Q: The target is a DUF4754 family protein from Escherichia coli, possibly just one domain of it: MNNHYKQLVNLLLERHSFSLAKTNGENKTAADNSLILGLSGLQRAAFCADDSEALTEINELISQMDIDGYIQPYNLAVV

The starting design is an 89-residue minibinder: SYISLVKSPGNILLFIVIDDDNVDRVIEEKVEKLSEELKREFPGAEFILRSKPILVSKDGKIRAHRVAIRVKGADVERVAGFIMLKLLN

What is the site like?

A: It is a helical surface of the target, where acidic Glu60, Asp66 and Asp68 mix with polar Thr56, Asn59 and Ser63 and nonpolar Ile36, Ile62 and Ile67. All structures and binding effects here are computed predictions, not experimental measurements.

Q: Each step mutates the template, meaning the best binder so far. What comes of leucine in place of Arg70?

A: The starting design has no reliable pose, so the contacts of this fourth-strand arginine are unknown. Predicted affinity decreases. The variant cannot be placed either, leaving the reason open.

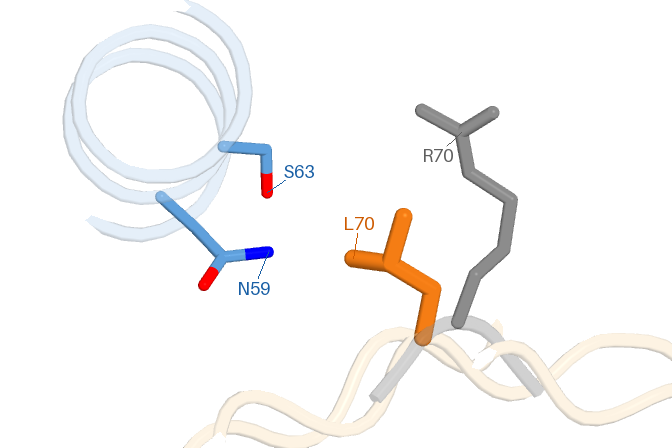
Leucine (orange) in place of Arg70 (gray) near target Asn59 and Ser63 (blue), with the old binder overlaid on the new pose. In every panel, a dashed line is a polar contact in that particular model; the discussion ignores those that don't recur across predictions.

Q: And arginine in place of Pro9, valine in place of Leu13 and aspartate in place of Lys52?

A: These sit in a loop, the second strand and the third strand, with no known partners. Together they decrease predicted affinity, and the pose stays uncertain.

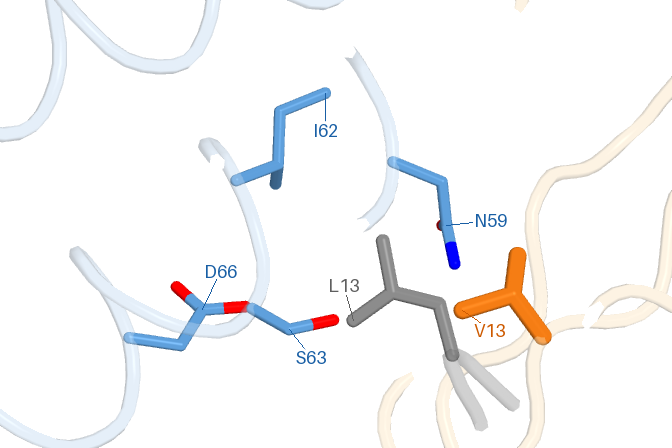
Valine in place of Leu13, near target Asn59, Ile62, Ser63 and Asp66.

Q: What about leucine in place of Ser8?

A: This first-strand serine has no assignable contacts. Predicted affinity decreases, with no trustworthy interface to explain why.

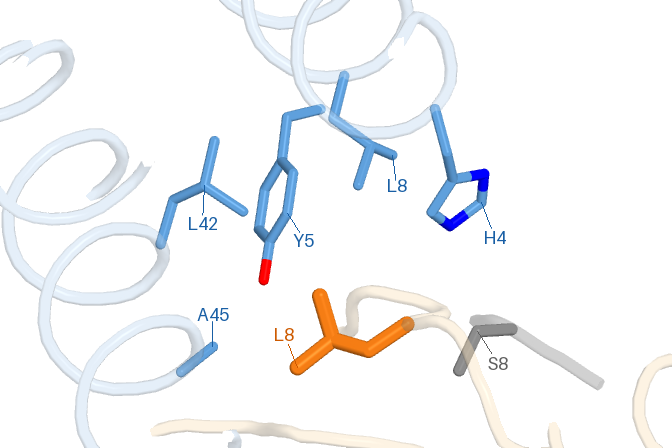
Leucine in place of Ser8 near target His4, Tyr5 and Leu8, with the old binder overlaid on the new pose.

Q: Threonine in place of Arg70?

A: The arginine's partners are still unknown. Although threonine generally suits strands, predicted affinity decreases, and the binder remains unplaced.

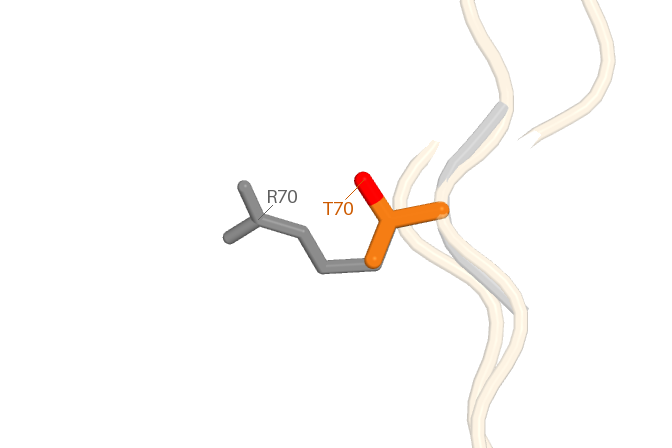
Threonine in place of Arg70, with the old binder overlaid on the new pose.

Q: How does leucine in place of Ala68 fare?

A: Ala68 lies on the fourth strand, its contacts unresolved. The larger side chain decreases predicted affinity, and no dependable pose emerges to suggest a cause.

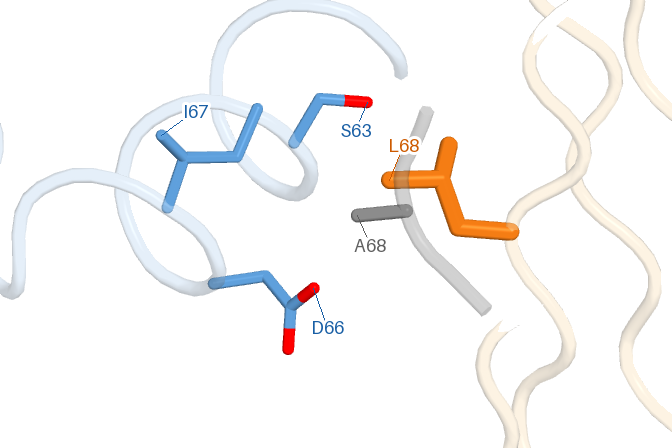
Leucine in place of Ala68, near target Ser63, Asp66 and Ile67.

Q: What about arginine in place of Gly10?

A: This loop glycine has no known partner. Predicted affinity increases greatly, and the variant becomes the template. The binder now has a credible pose, with a backbone hydrogen bond between Arg10 and target Glu60. Replacing flexible glycine may steady the loop, while the positive charge probably suits the acidic surface.

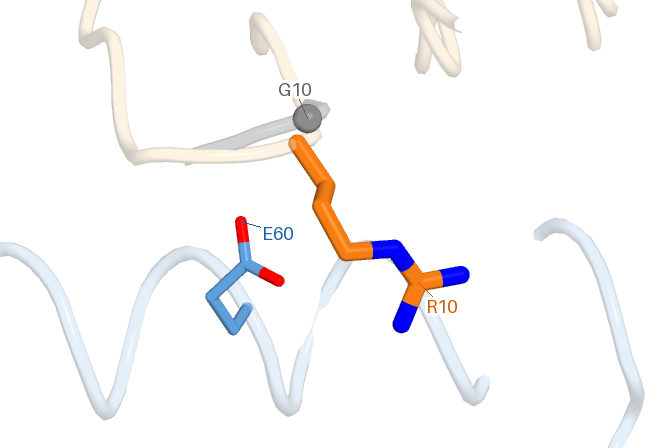
Arginine in place of Gly10, beside target Glu60.

Q: And glutamine in place of each of Lys7, Leu13 and Phe15?

A: Leu13 rests against target Asn59, Ile62 and Ser63. Lys7 grazes target Thr56 and Asn59, and Phe15 brushes target Gln43. Predicted affinity decreases. Gln13 gains a hydrogen bond to target Asp66, but binder Val6 and Ser8 lose theirs to target Asn59. The new polar contact apparently cannot repay those losses, though no single mutation can be blamed.

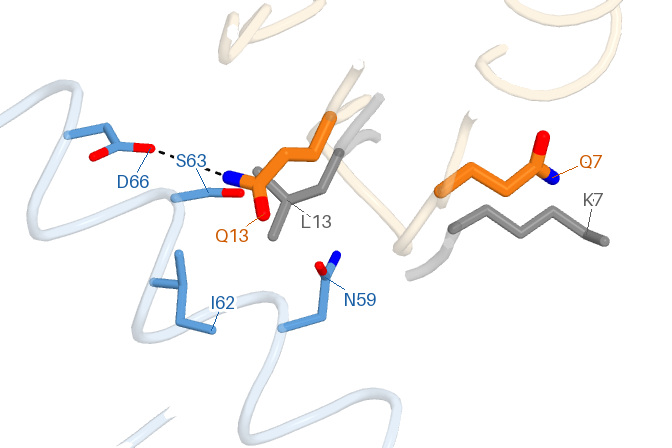
Glutamine in place of Leu13 and Lys7, near target Asn59, Ile62, Ser63 and Asp66.

Q: What follows from glycine in place of Arg10, tyrosine in place of Phe42 and proline in place of Leu55?

A: Only Arg10 consistently meets the target, at Glu60. This step decreases predicted affinity. Binder positions 9 to 11 lose contacts with Glu60, and Val6 loses its bond to target Asn59, although Ile48 now meets target Ile67. A looser loop would fit the earlier result at position 10, but proline may also disturb the third strand.

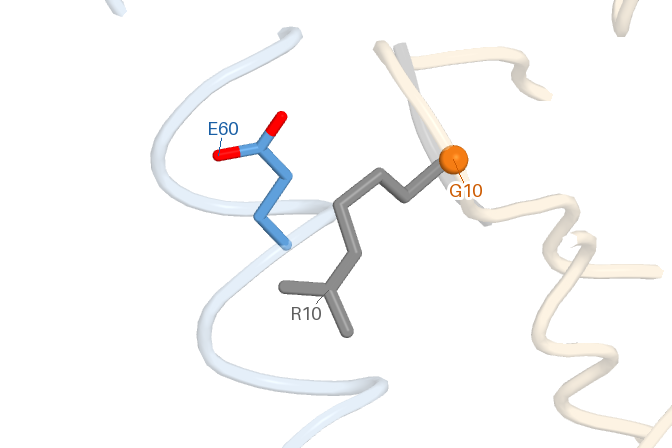
Glycine in place of Arg10, beside target Glu60.

Q: Methionine in place of Ile69?

A: This fourth-strand isoleucine only skims target Ile67. Predicted affinity decreases. Methionine makes the same faint contact, so the interface offers no explanation.

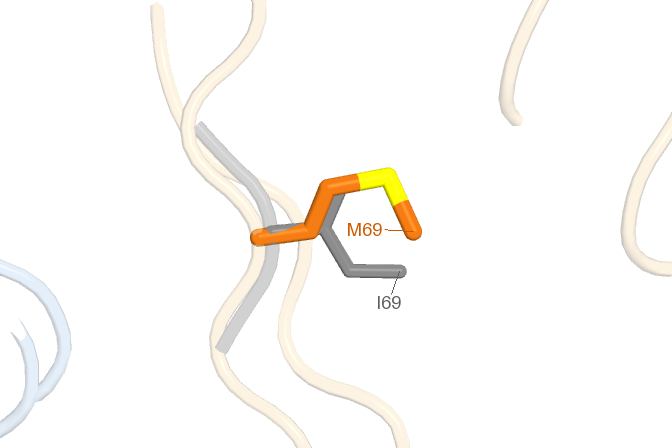
Methionine in place of Ile69.

Q: How about glutamine in place of Arg50, lysine in place of Ala68 and leucine in place of Ile69?

A: All three meet target Ile67, Ile69 only lightly, and Ala68 also lies against target Asp66. Predicted affinity decreases sharply, and the pose becomes uncertain. Lysine may be too bulky where alanine fits closely, but the other mutations could contribute.

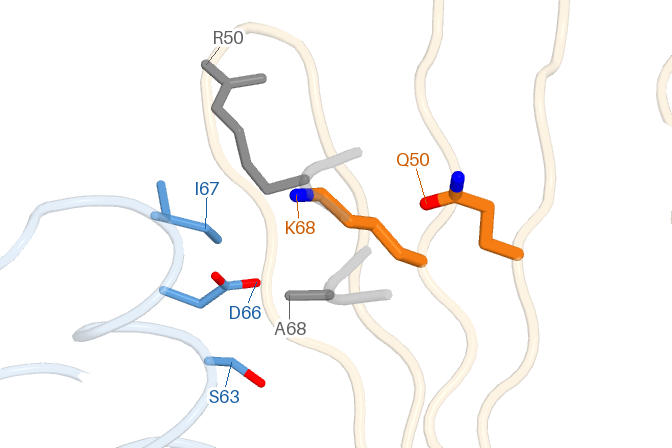
Lysine in place of Ala68 and glutamine in place of Arg50, near target Ser63, Asp66 and Ile67.

Q: And threonine in place of Lys7, with valine in place of both Ser8 and Leu13?

A: Ser8 nestles against target Thr56, Asn59 and Glu60, hydrogen bonding to the latter two. Lys7 and Leu13 also reach Asn59, the lysine only just. There is a large decrease in predicted affinity, and no reliable pose survives. Losing the serine hydroxyl is a plausible cause, though this step does not isolate it.

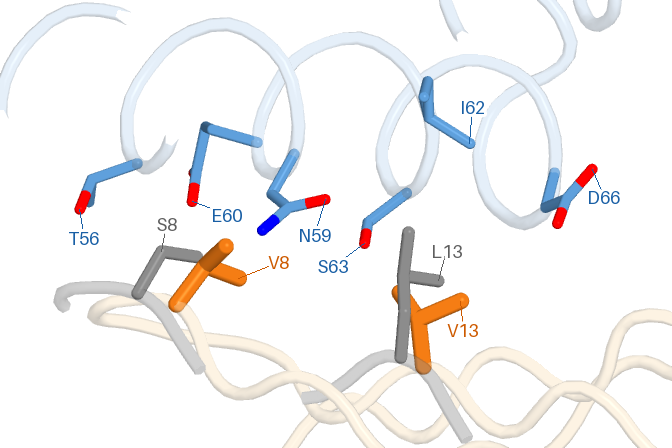
Valine in place of Ser8 and Leu13, near target Thr56, Asn59, Glu60 and Ile62.

Q: What does valine in place of Lys52 do?

A: Lys52 leans on target Asp66 from the third strand. Predicted affinity decreases. Valine hardly reaches Asp66, and binder Val6 loses its backbone bond to target Asn59. A long, positive side chain probably suits this acidic neighbor better.

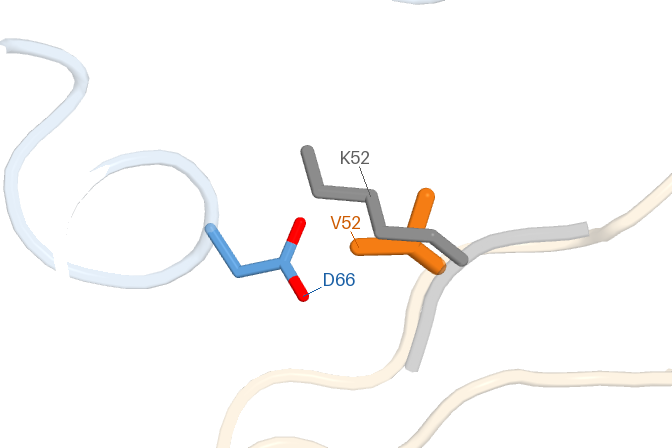
Valine in place of Lys52, beside target Asp66.

Q: Alanine in place of Ser8?

A: The serine hydrogen bonds to target Asn59 and Glu60. With alanine, predicted affinity decreases and the binder can no longer be placed with confidence. Only the hydroxyl is removed, which suggests that its bonds help fix the pose.

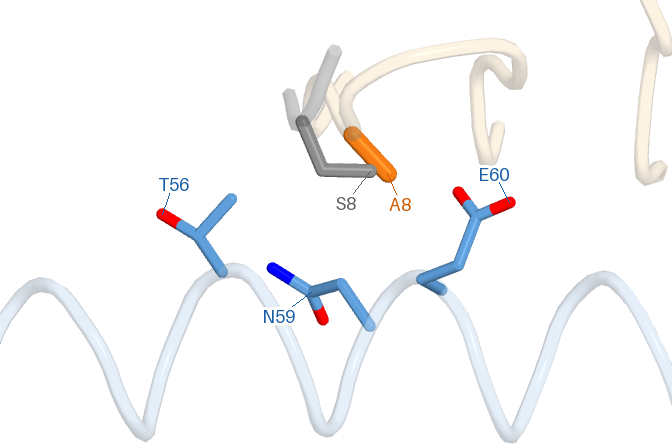
Alanine in place of Ser8, near target Thr56, Asn59 and Glu60.

Q: What about threonine in place of Lys7, arginine in place of Pro9 and valine in place of Leu13?

A: Lys7 brushes target Thr56 and Asn59, Pro9 rests on target Glu60, and Leu13 spans target Asn59, Ile62 and Ser63. The combination decreases predicted affinity. Thr7 keeps the light contacts, and Arg9 gains a backbone bond to Glu60 while binder Asn11 loses one. Val13 reaches only Asn59, so reduced packing may be part of the cost.

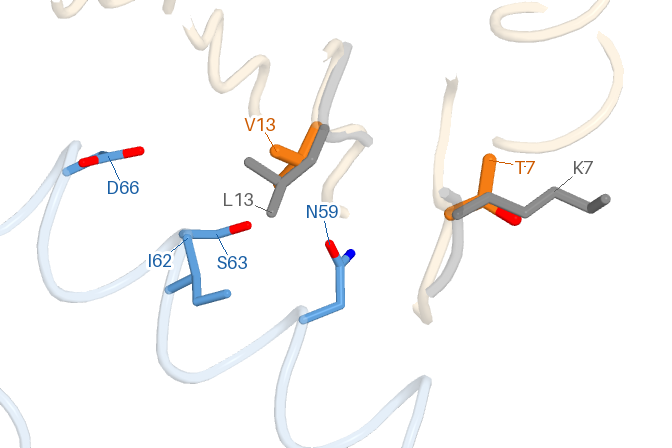
Valine in place of Leu13 and threonine in place of Lys7, near target Asn59, Ile62, Ser63 and Asp66.

Q: And isoleucine in place of Val6?

A: This first-strand valine sits against target Asn59 and makes a backbone hydrogen bond to it. Predicted affinity increases, making this the template. Isoleucine keeps both interactions. Its extra carbon may fill space better, but no new contact confirms that.

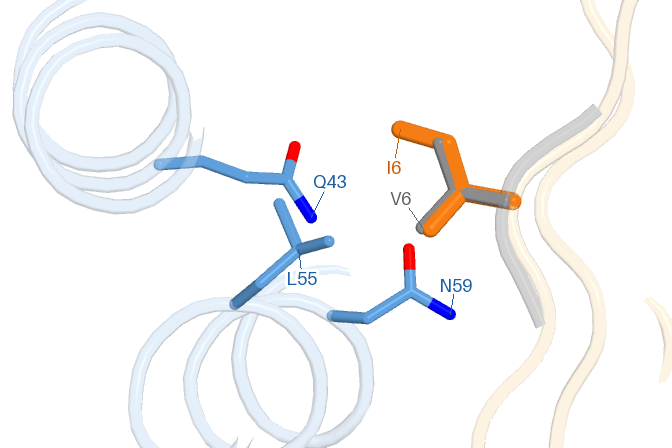
Isoleucine in place of Val6, near target Gln43, Leu55 and Asn59.

Q: How about alanine in place of Ser4, glycine in place of Ile16 and asparagine in place of Lys39?

A: They lie on the first strand, second strand and first helix, none in lasting contact with the target. Predicted affinity increases, and all three join the template. The new residues make no steady contacts either, so the gain is unexplained and belongs to the set.

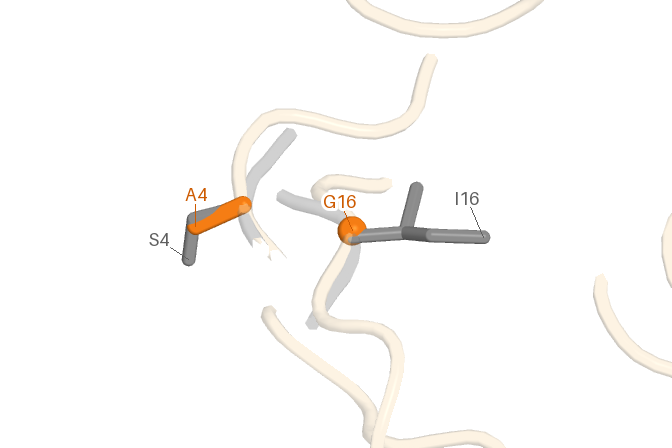
Alanine in place of Ser4 and glycine in place of Ile16.

Q: Lysine in place of Arg70?

A: Arg70 now lies along target Ile67 and forms a salt bridge with target Asp68. Predicted affinity decreases steeply, and the pose becomes unreliable. Since lysine keeps the charge, arginine's reach and flat guanidinium group probably matter.

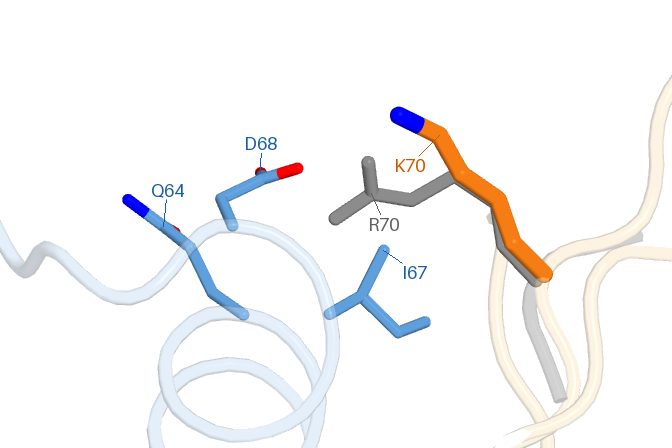
Lysine in place of Arg70, near target Gln64, Ile67 and Asp68.

Q: And glutamate in place of Arg66?

A: From the fourth strand, Arg66 touches target Ile36 and forms a salt bridge with target Asp66. The mutation greatly decreases predicted affinity and leaves no dependable pose. Reversing the charge likely turns attraction into repulsion.

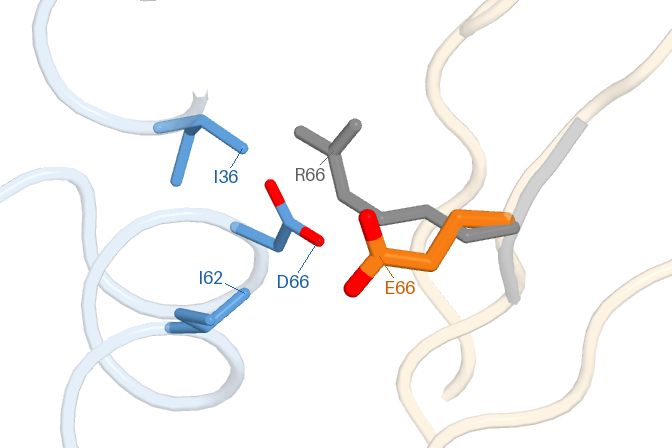
Glutamate in place of Arg66 near target Ile36, Ile62 and Asp66, with the variant overlaid on the earlier pose.

Q: Which design is best overall?

A: It carries Ala4, Ile6, Arg10, Gly16 and Asn39, with a confidently modelled interface and predicted affinity far above the start: SYIALIKSPRNILLFGVIDDDNVDRVIEEKVEKLSEELNREFPGAEFILRSKPILVSKDGKIRAHRVAIRVKGADVERVAGFIMLKLLN

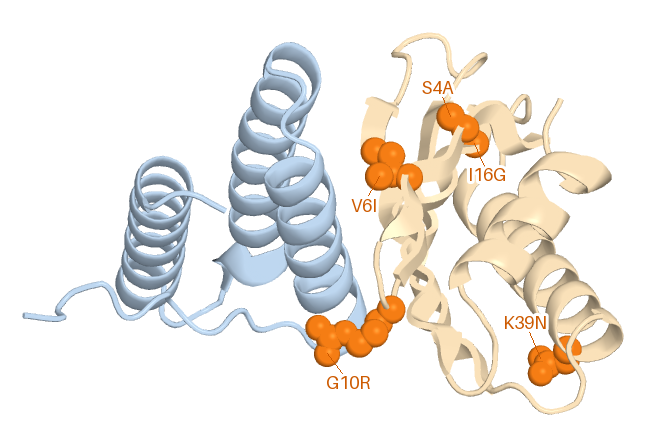
The final complex, with the target pale blue, the binder pale orange and the side chains that differ from the start as orange spheres.

Q: What does this target want from a binder?

A: Around target Asn59 and Glu60, the predictions favor a hydrogen bond network built from the binder's Ile6 backbone, the small hydroxyl side chain of Ser8, Asn11, and Arg10, which also forms a salt bridge with Glu60 in the final design. Binder Pro9 and Leu13 add nonpolar packing.

Around target Asp66, Ile67 and Asp68, they favor long, positive side chains at binder positions 50, 52, 66 and 70, with a small alanine at 68. They disfavor glycine at binder position 10, losing the hydroxyl at 8, an acid at 66 and even lysine at 70. Bulk at 68 and a shorter or polar residue at 13 also look unfavorable, though the evidence at 13 comes only from combined mutations.